Mutating a nanobody against a TfoX domain protein

The target is a TfoX N-terminal domain-containing protein from an Actinomycetes bacterium.

Target sequence: MAATVEELFEEVATRLVAEGAERGRMLRSEGLKAGGRFFAFAKGHELVVKLPATRVRELVDCGAGEPFRSGGRVMKEWVTLRPSSSGALTHYVAEAREFVL

Starting nanobody, numbered sequentially along the chain: QVQLQESGGGLVQAGGSLRLSCAASEHISSRYSVGWFRQAPGKEREFVAAIDGFLRSTYYADSVKGRFTISRDNAKRTQYLQMSSLKPEDTAVYYCAASPAEIDPNNFSNVAYWGQGTQVTVSS

Folding the sequences together gives this model.
């Protein structure tokens, strides 16, 4: 049975909390914060991360990501991704943490 | 509009070494992942090696571990694949790849840029 993105996220989240990241609730999901700012959460097979707008556009343009919407509004610094491995998920979560620090 | 161009392919005897180069036509962010894939006659394209653009970690297909080394020089817009202890089974067209997304060994549909390929032939 393949792990869901949510399951992979929890593995990465546990490690990052041990390294000083914080948990919090975001959109009915467990998310991660650094310096009081949310940067990542996961639900089902989707990972949602905060990245610079130019990075979001790059990921959407190549087909890896989709625009993230909150309240019907496209959030320019958030992107929805579907990583297929722990490595891919770690990549995006680490990049998002750096962005918000 | 980024174009990738491989070079360094050719004919080499088993046990030999070869270095492939891949040059980009314009700057690619150091945060992009880069990698190499290969395709032998009658087979599907398969993953060889990659560098994660953010984490900087390298990873390899099991079949090439310990024999191949991937590296990149962002200032020269070039990535390399150093191949050692070559076997006839390594004969393939080698493609370089780059993407703003992570390069997935088992699902490379999100690779943004591919090179044209360079032939490597390993004779016994």
């Amino acid at each position: 049975m393949a792990a869901t993105v949510e399951e992979l996220f929890e593995e990465v989240a546990t490690r990052l909390v041990a390294e000083g990241a914080e948990r919090g609730r975001m959109l009915r999901s467990e998310g991660l914060k650094a310096g009081g700012r949310f940067f990542a959460f996961a639900k089902g097979h989707e990972l949602v991360v905060k990245l610079p707008a130019t990075r979001v556009r790059e990921l959407v343009d190549c087909g890896a990501g989709e625009p993230f919407r909150s309240g019907g509004r496209v959030m320019k610094e958030w992107v929805t991704l579907r990583p297929s491995s722990s490595g891919a998920l770690t990549h995006y979560v680490a990049e998002a943490r750096e962005f918000v620090l | 509009q980024v174009q990738l161009q491989e070079s360094g392919g050719g004919l080499v005897q088993a046990g030999g070494s070869l270095r492939l180069s891949c040059a980009a036509s314009e700057h690619i962010s150091s945060r992009y992942s880069v990698g190499w894939f290969r395709q032998a006659p009658g087979k599907e394209r398969e993953f060889v090696a990659a560098i994660d653009g953010f984490l900087r970690s390298t990873y390899y297909a099991d079949s090439v571990k310990g024999r191949f080394t991937i590296s990149r020089d962002n200032a020269k817009r070039t990535q390399y694949l150093q191949m050692s202890s070559l076997k006839p089974e390594d004969t393939a067209v080698y493609y370089c790849a780059a993407s703003p997304a992570e390069i997935d060994p088992n699902n490379f549909s999100n690779v943004a840029y591919w090179g044209q390929g360079t032939q490597v032939t390993v004779s016994s």

Every structure and binding outcome here is a computer prediction, not a measurement.

The first variant, R31E, is predicted to diminish binding sharply. In the starting design, Arg31 of the binder's CDR1 forms a salt bridge with target Glu98. Glutamate reverses the charge, probably turning attraction into repulsion, and the model cannot place the variant reliably. The starting sequence remains the working design, against which each variant is built and compared.

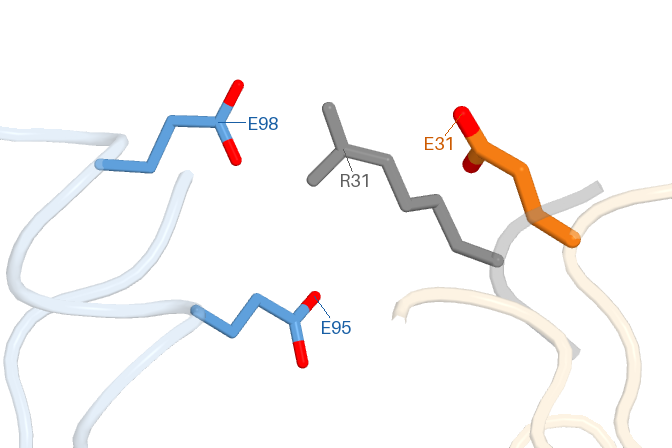
R31E near target Glu95 and Glu98, with the old side chain gray, the new one orange and target residues blue. Dashes in these pictures mark polar contacts in a single prediction; the text follows the consensus of the predictions, so the two can differ.

F54N with L55Q, both in CDR2, is expected to give a much weaker binder. The binder's Phe54 lies against target Ala94, Glu95 and Glu98, and its Leu55 against Thr90 and His91, all on one helix. Polar amides probably cover this surface poorly. The variant has no dependable pose and is dropped, with each mutation's share of the loss unknown.

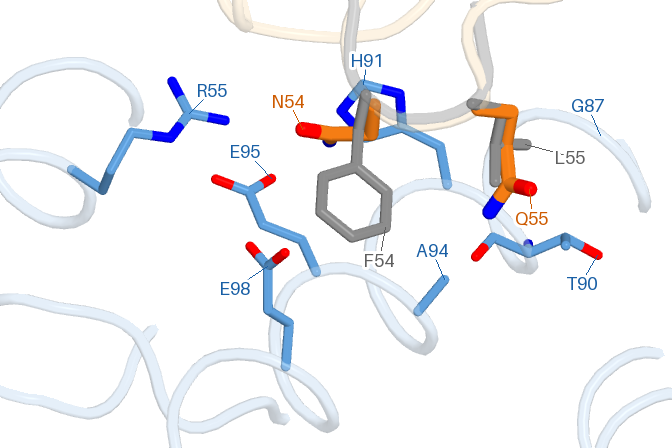
F54N and L55Q laid onto the earlier pose, with target residues including Thr90, His91, Ala94, Glu95 and Glu98.

N110L, in CDR3, is predicted to be tolerated. Asparagine and leucine both rest against Ala64 in a target loop, so this contact does not seem to need a polar group. With nothing gained, the working design keeps Asn110.

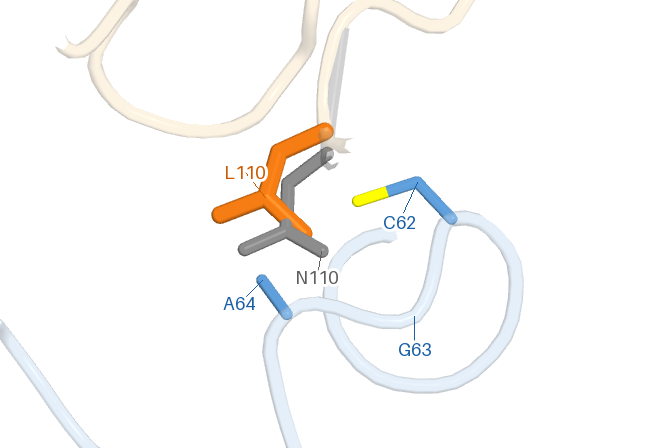
N110L beside target Cys62, Gly63 and Ala64.

D104Q leaves predicted binding about the same. Asp104 in CDR3 hydrogen-bonds to target Ser84, whereas the longer, neutral glutamine bonds to Ser85, and binder Glu102 adds a hydrogen bond to target Tyr92. These serines appear to accept either polar partner. The mutation is not adopted.

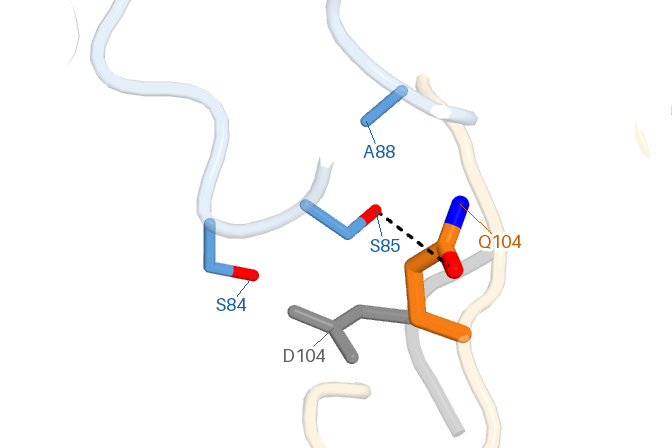
D104Q with target Ser84, Ser85 and Ala88.

With S99A, the nanobody is less likely to bind, by the model. Ser99 in CDR3 only grazes target Cys62, and the alanine variant's position is uncertain. So light a contact does not explain the loss, though the hydroxyl may help shape the loop. Serine stays.

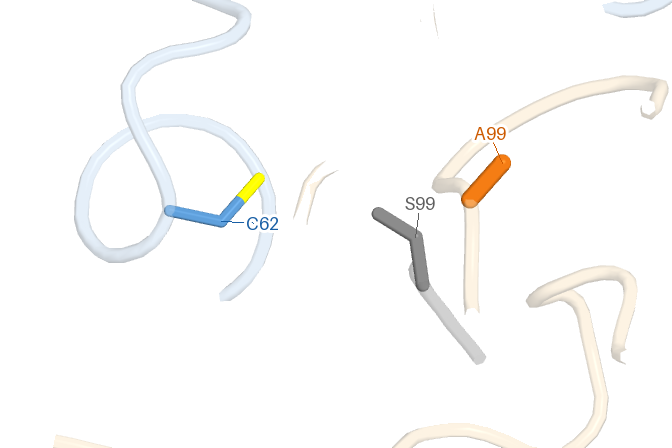
S99A next to target Cys62.

P100Y is predicted to be very damaging. Pro100 in CDR3 nestles against target Glu58 and Cys62 and makes a backbone hydrogen bond to Arg55. Tyrosine is bulkier and lacks the ring that restrains proline's backbone, and either difference could disturb this fit. No trustworthy pose emerges, and proline is kept.

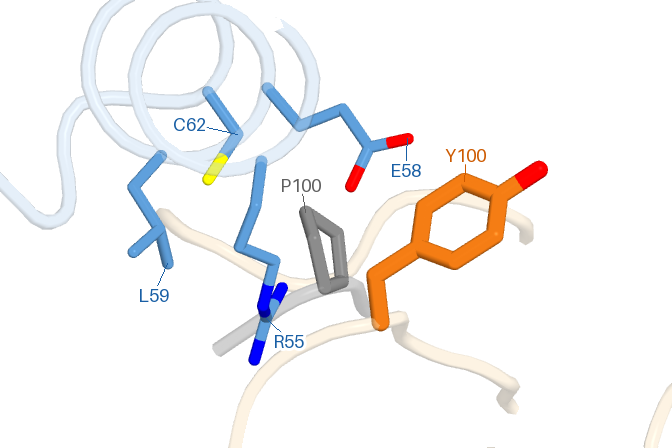
P100Y with target Arg55, Glu58, Leu59 and Cys62.

Combining F54S and A101V is predicted to diminish binding greatly. Serine removes the binder's aromatic cover from target Ala94, Glu95 and Glu98. Valine adds branched bulk in CDR3, where Ala101 lightly brushes target Leu59, Cys62, Ala64 and Tyr92. Lost packing, crowding or both could explain why the model finds no settled complex. Neither mutation is kept.

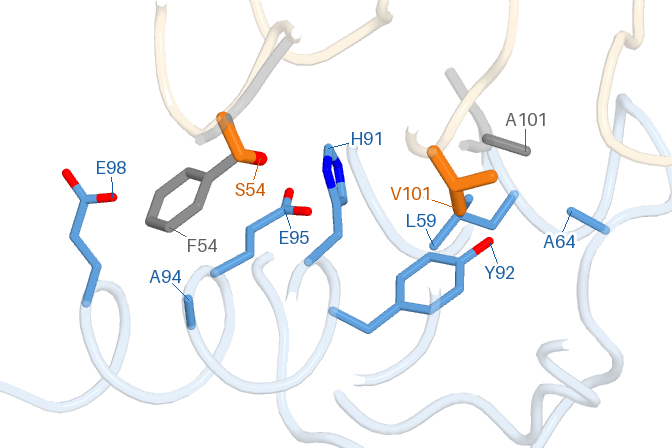
F54S and A101V among target Leu59, Ala64, His91, Tyr92, Ala94, Glu95 and Glu98.

R31W makes the nanobody far less likely to bind, by the model. Tryptophan cannot replace the salt bridge to target Glu98, and the pose becomes unreliable. Since both a neutral and an acidic replacement fare badly, the positive charge is probably what matters. Arg31 remains.

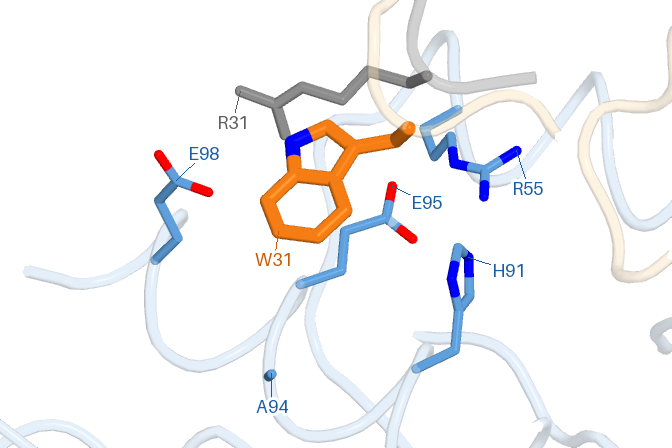
R31W with target Arg55, His91, Ala94, Glu95 and Glu98.

Y32F, in CDR1, is predicted to make little difference. Tyr32 leans on target Glu58 and hydrogen-bonds to it, while phenylalanine, lacking the hydroxyl, keeps no consistent contact. A hydrogen bond can evidently contribute little, perhaps because water serves the glutamate equally well. The working design retains tyrosine.

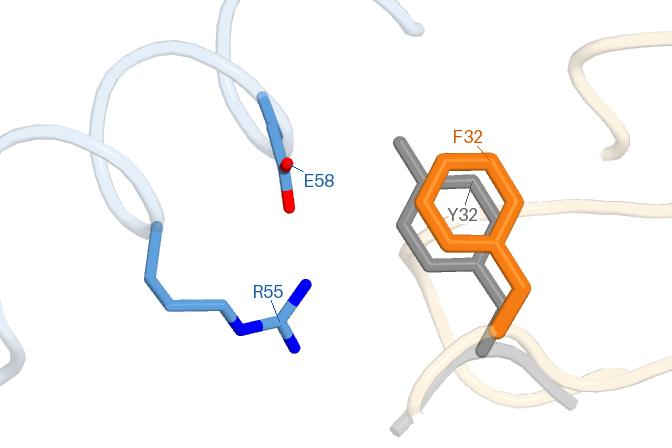
Y32F near target Arg55 and Glu58.

The variant carrying L55F and A101W is expected to be a far weaker binder. Both mutations enlarge a binder side chain, one lying on target Thr90 and His91, the other skimming Leu59, Cys62, Ala64 and Tyr92. The model cannot dock it with confidence. Crowding is plausible at either site, and both mutations are discarded.

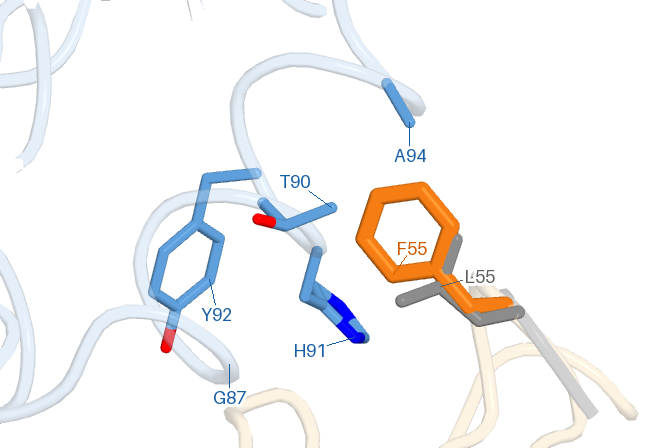
L55F laid onto the earlier pose, with target Gly87, Thr90, His91, Tyr92 and Ala94.

For P100S, the prediction is a steep drop in binding. Serine is small, yet like tyrosine it leaves the pose unresolved, so excess bulk cannot account for both results. Binder Pro100 stays, and its value probably lies in its rigidity and its fit against target Glu58 and Cys62.

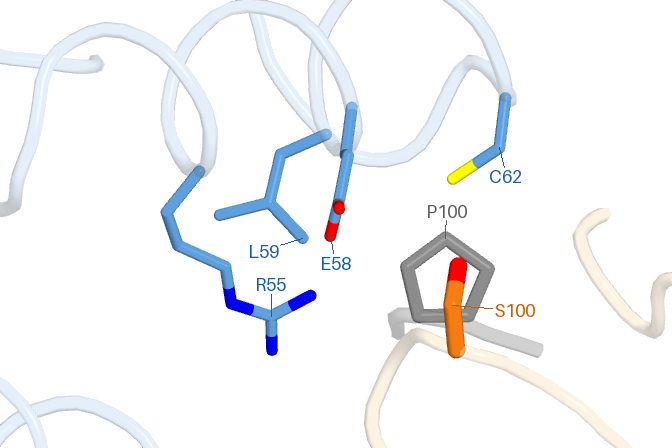
P100S with target Arg55, Glu58, Leu59 and Cys62.

S33A together with S99E is predicted to be highly damaging. Ser33 in CDR1 makes only glancing contact with target His91, as Ser99 does with Cys62, and the variant has no clear placement. These contacts explain little. The loss exceeds that from S99A, but the glutamate, the missing hydroxyl at 33 or both could be responsible. The two serines remain.

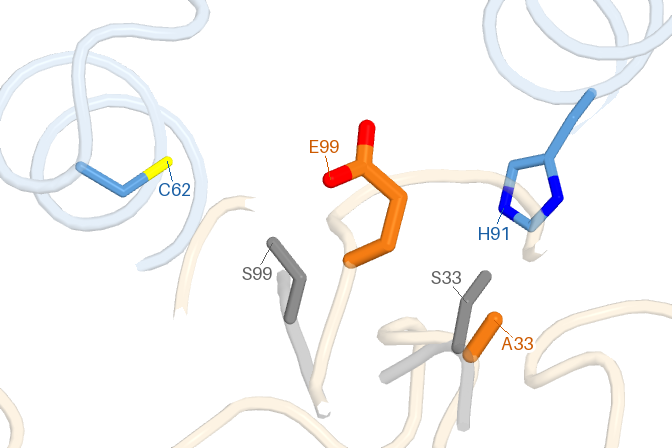
S99E and S33A with target Cys62 and His91.

L55H on its own is predicted to diminish binding. The binder's leucine offers a flexible, nonpolar surface to target Thr90 and His91, which a flat, polar imidazole probably matches less well. The resulting pose is doubtful, and leucine is retained.

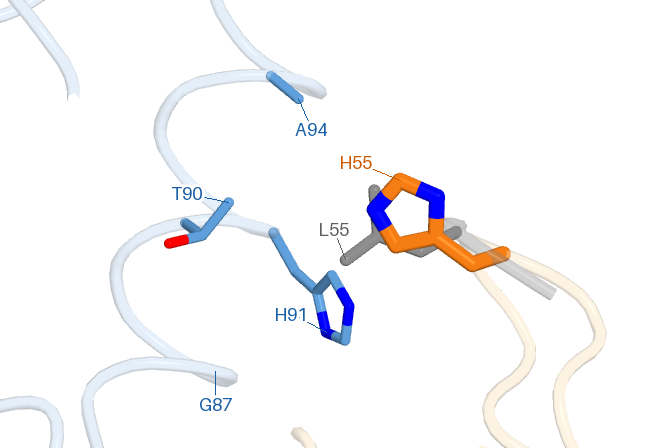
L55H beside target Gly87, Thr90, His91 and Ala94.

Pairing F54N with L55H gives a nanobody that is much less likely to bind, by the model. Again no firm pose is found. The decline is greater than with L55H alone, which suggests that taking the binder's phenyl ring away from target Ala94, Glu95 and Glu98 has its own cost. The pair is set aside.

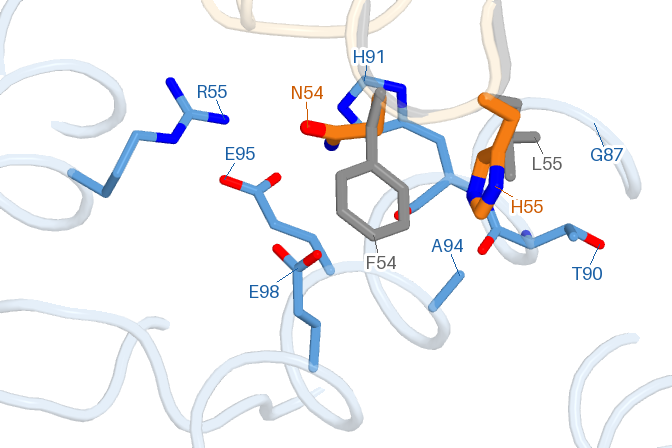
F54N and L55H laid onto the earlier pose, with target residues including Thr90, His91, Ala94, Glu95 and Glu98.

F54Y with N110D is expected to yield a weaker binder. Tyrosine keeps the ring that covers target Ala94, Glu95 and Glu98 but adds a hydroxyl, while aspartate brings a charge to the contact with target Ala64. Either polar group might be costly to bury, and the uncertain pose cannot tell us which. The working design is still the starting sequence.

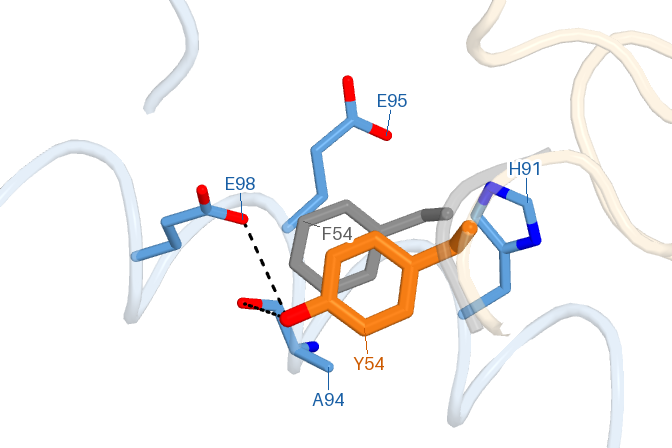
F54Y with target His91, Ala94, Glu95 and Glu98.

G53S with N110W is predicted to boost binding. Where Asn110 meets only Ala64, Trp110 spreads over target Gly63 and Ala64, whose minimal side chains plausibly let a broad ring lie close. In CDR2, Gly53 just brushes target His91, and Ser53 has no lasting contact. The pose also shifts. Binder Arg31 trades its salt bridge with Glu98 for one with Glu95 and approaches the like-charged Arg55. Binder Phe54 reaches Ala88, and Asp52 loses its hydrogen bond and packing with His91. Tryptophan is a tempting explanation, but neither mutation is tested alone. Both enter the working design.

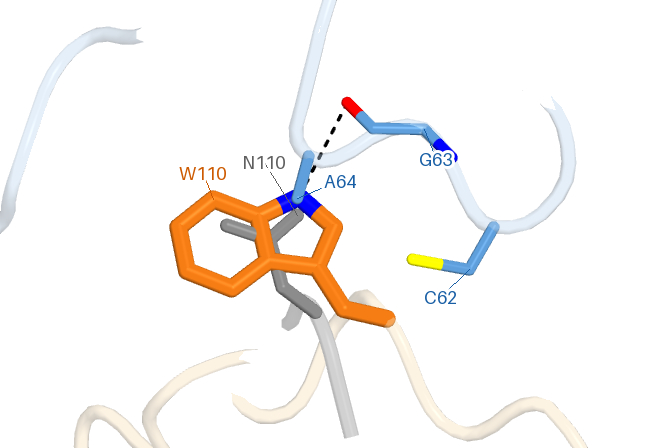
N110W with target Cys62, Gly63 and Ala64.

E102Y, in CDR3, is predicted to be strongly advantageous. In the working design, Glu102 hydrogen-bonds to target Ser84 and Tyr92 and lies against those residues and Ala88. Tyrosine gives up Ser84 and instead packs along Gly87, Ala88, His91 and Tyr92, with a backbone hydrogen bond to Tyr92. Small residues beside aromatic ones make a surface that probably suits a ring better than a carboxylate. The pose moves again: binder Asp52 recovers its hold on His91, and Phe54 leaves Ala88, His91 and Tyr92 for Ala94. This variant becomes the working design.

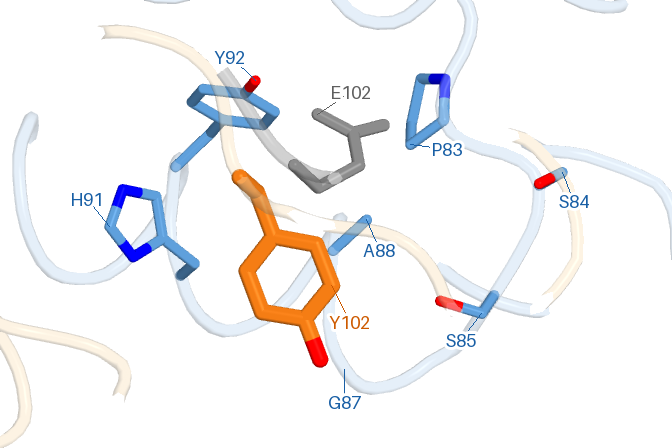
E102Y with target residues including Ser84, Gly87, Ala88, His91 and Tyr92.

With P105D, the nanobody is expected to be a stronger binder. Neither proline nor aspartate at this CDR3 position keeps contact with the target, so direct contacts do not explain the gain. A change in loop shape or flexibility is possible. Elsewhere, binder Tyr32 regains its hydrogen bond to Glu58, and binder Phe54 and Leu55 settle onto His91 while leaving Glu98 and Thr90, respectively. Binder Asp52 stops packing on His91 but still hydrogen-bonds to it. The mutation is kept.

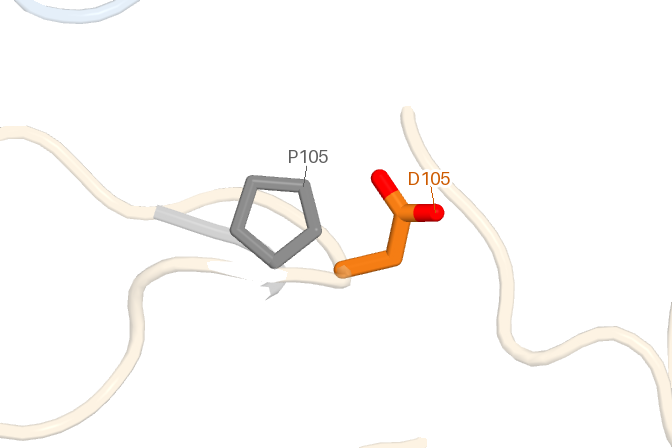
P105D, with no target residue close enough to be drawn.

The best design overall carries G53S, E102Y, P105D and N110W. It is predicted to bind far better than the starting nanobody, and the model is confident in its interface.

Final sequence: QVQLQESGGGLVQAGGSLRLSCAASEHISSRYSVGWFRQAPGKEREFVAAIDSFLRSTYYADSVKGRFTISRDNAKRTQYLQMSSLKPEDTAVYYCAASPAYIDDNNFSWVAYWGQGTQVTVSS

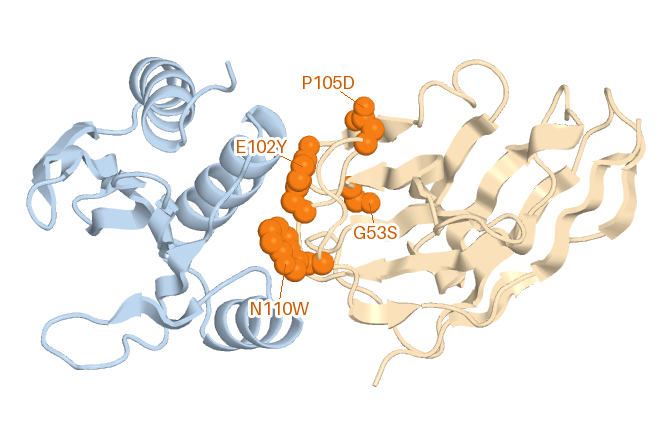
The final complex, with the target pale blue, the binder pale orange and side chains that differ from the start as orange spheres.

For this target, the predictions favor nonpolar and aromatic cover along the helix from Gly87 to Glu98. Binder Tyr102, the clearest single gain, lies over Gly87, Ala88, His91 and Tyr92. Phe54 covers His91, Ala94 and Glu95, while Leu55 and a hydrogen bond from Asp52 also engage His91. The acidic end of this helix calls for a positive side chain, supplied by binder Arg31, which pairs with Glu98 in the final design.

On the helix bearing target Arg55, Glu58 and Cys62, the predictions favor proline at binder position 100. The adjoining Gly63 and Ala64 accommodate a broad ring at binder position 110, although its benefit is seen only alongside Ser53. Aspartate at binder position 105 appears to help indirectly, while positions 32 and 104 tolerate the conservative changes tried.

The changes to avoid, according to the model, are removing the positive charge at binder position 31, replacing Pro100 or Ser99, and putting polar side chains at 54 or 55. Enlarging Ala101 also looks risky, though that evidence comes only from paired mutations.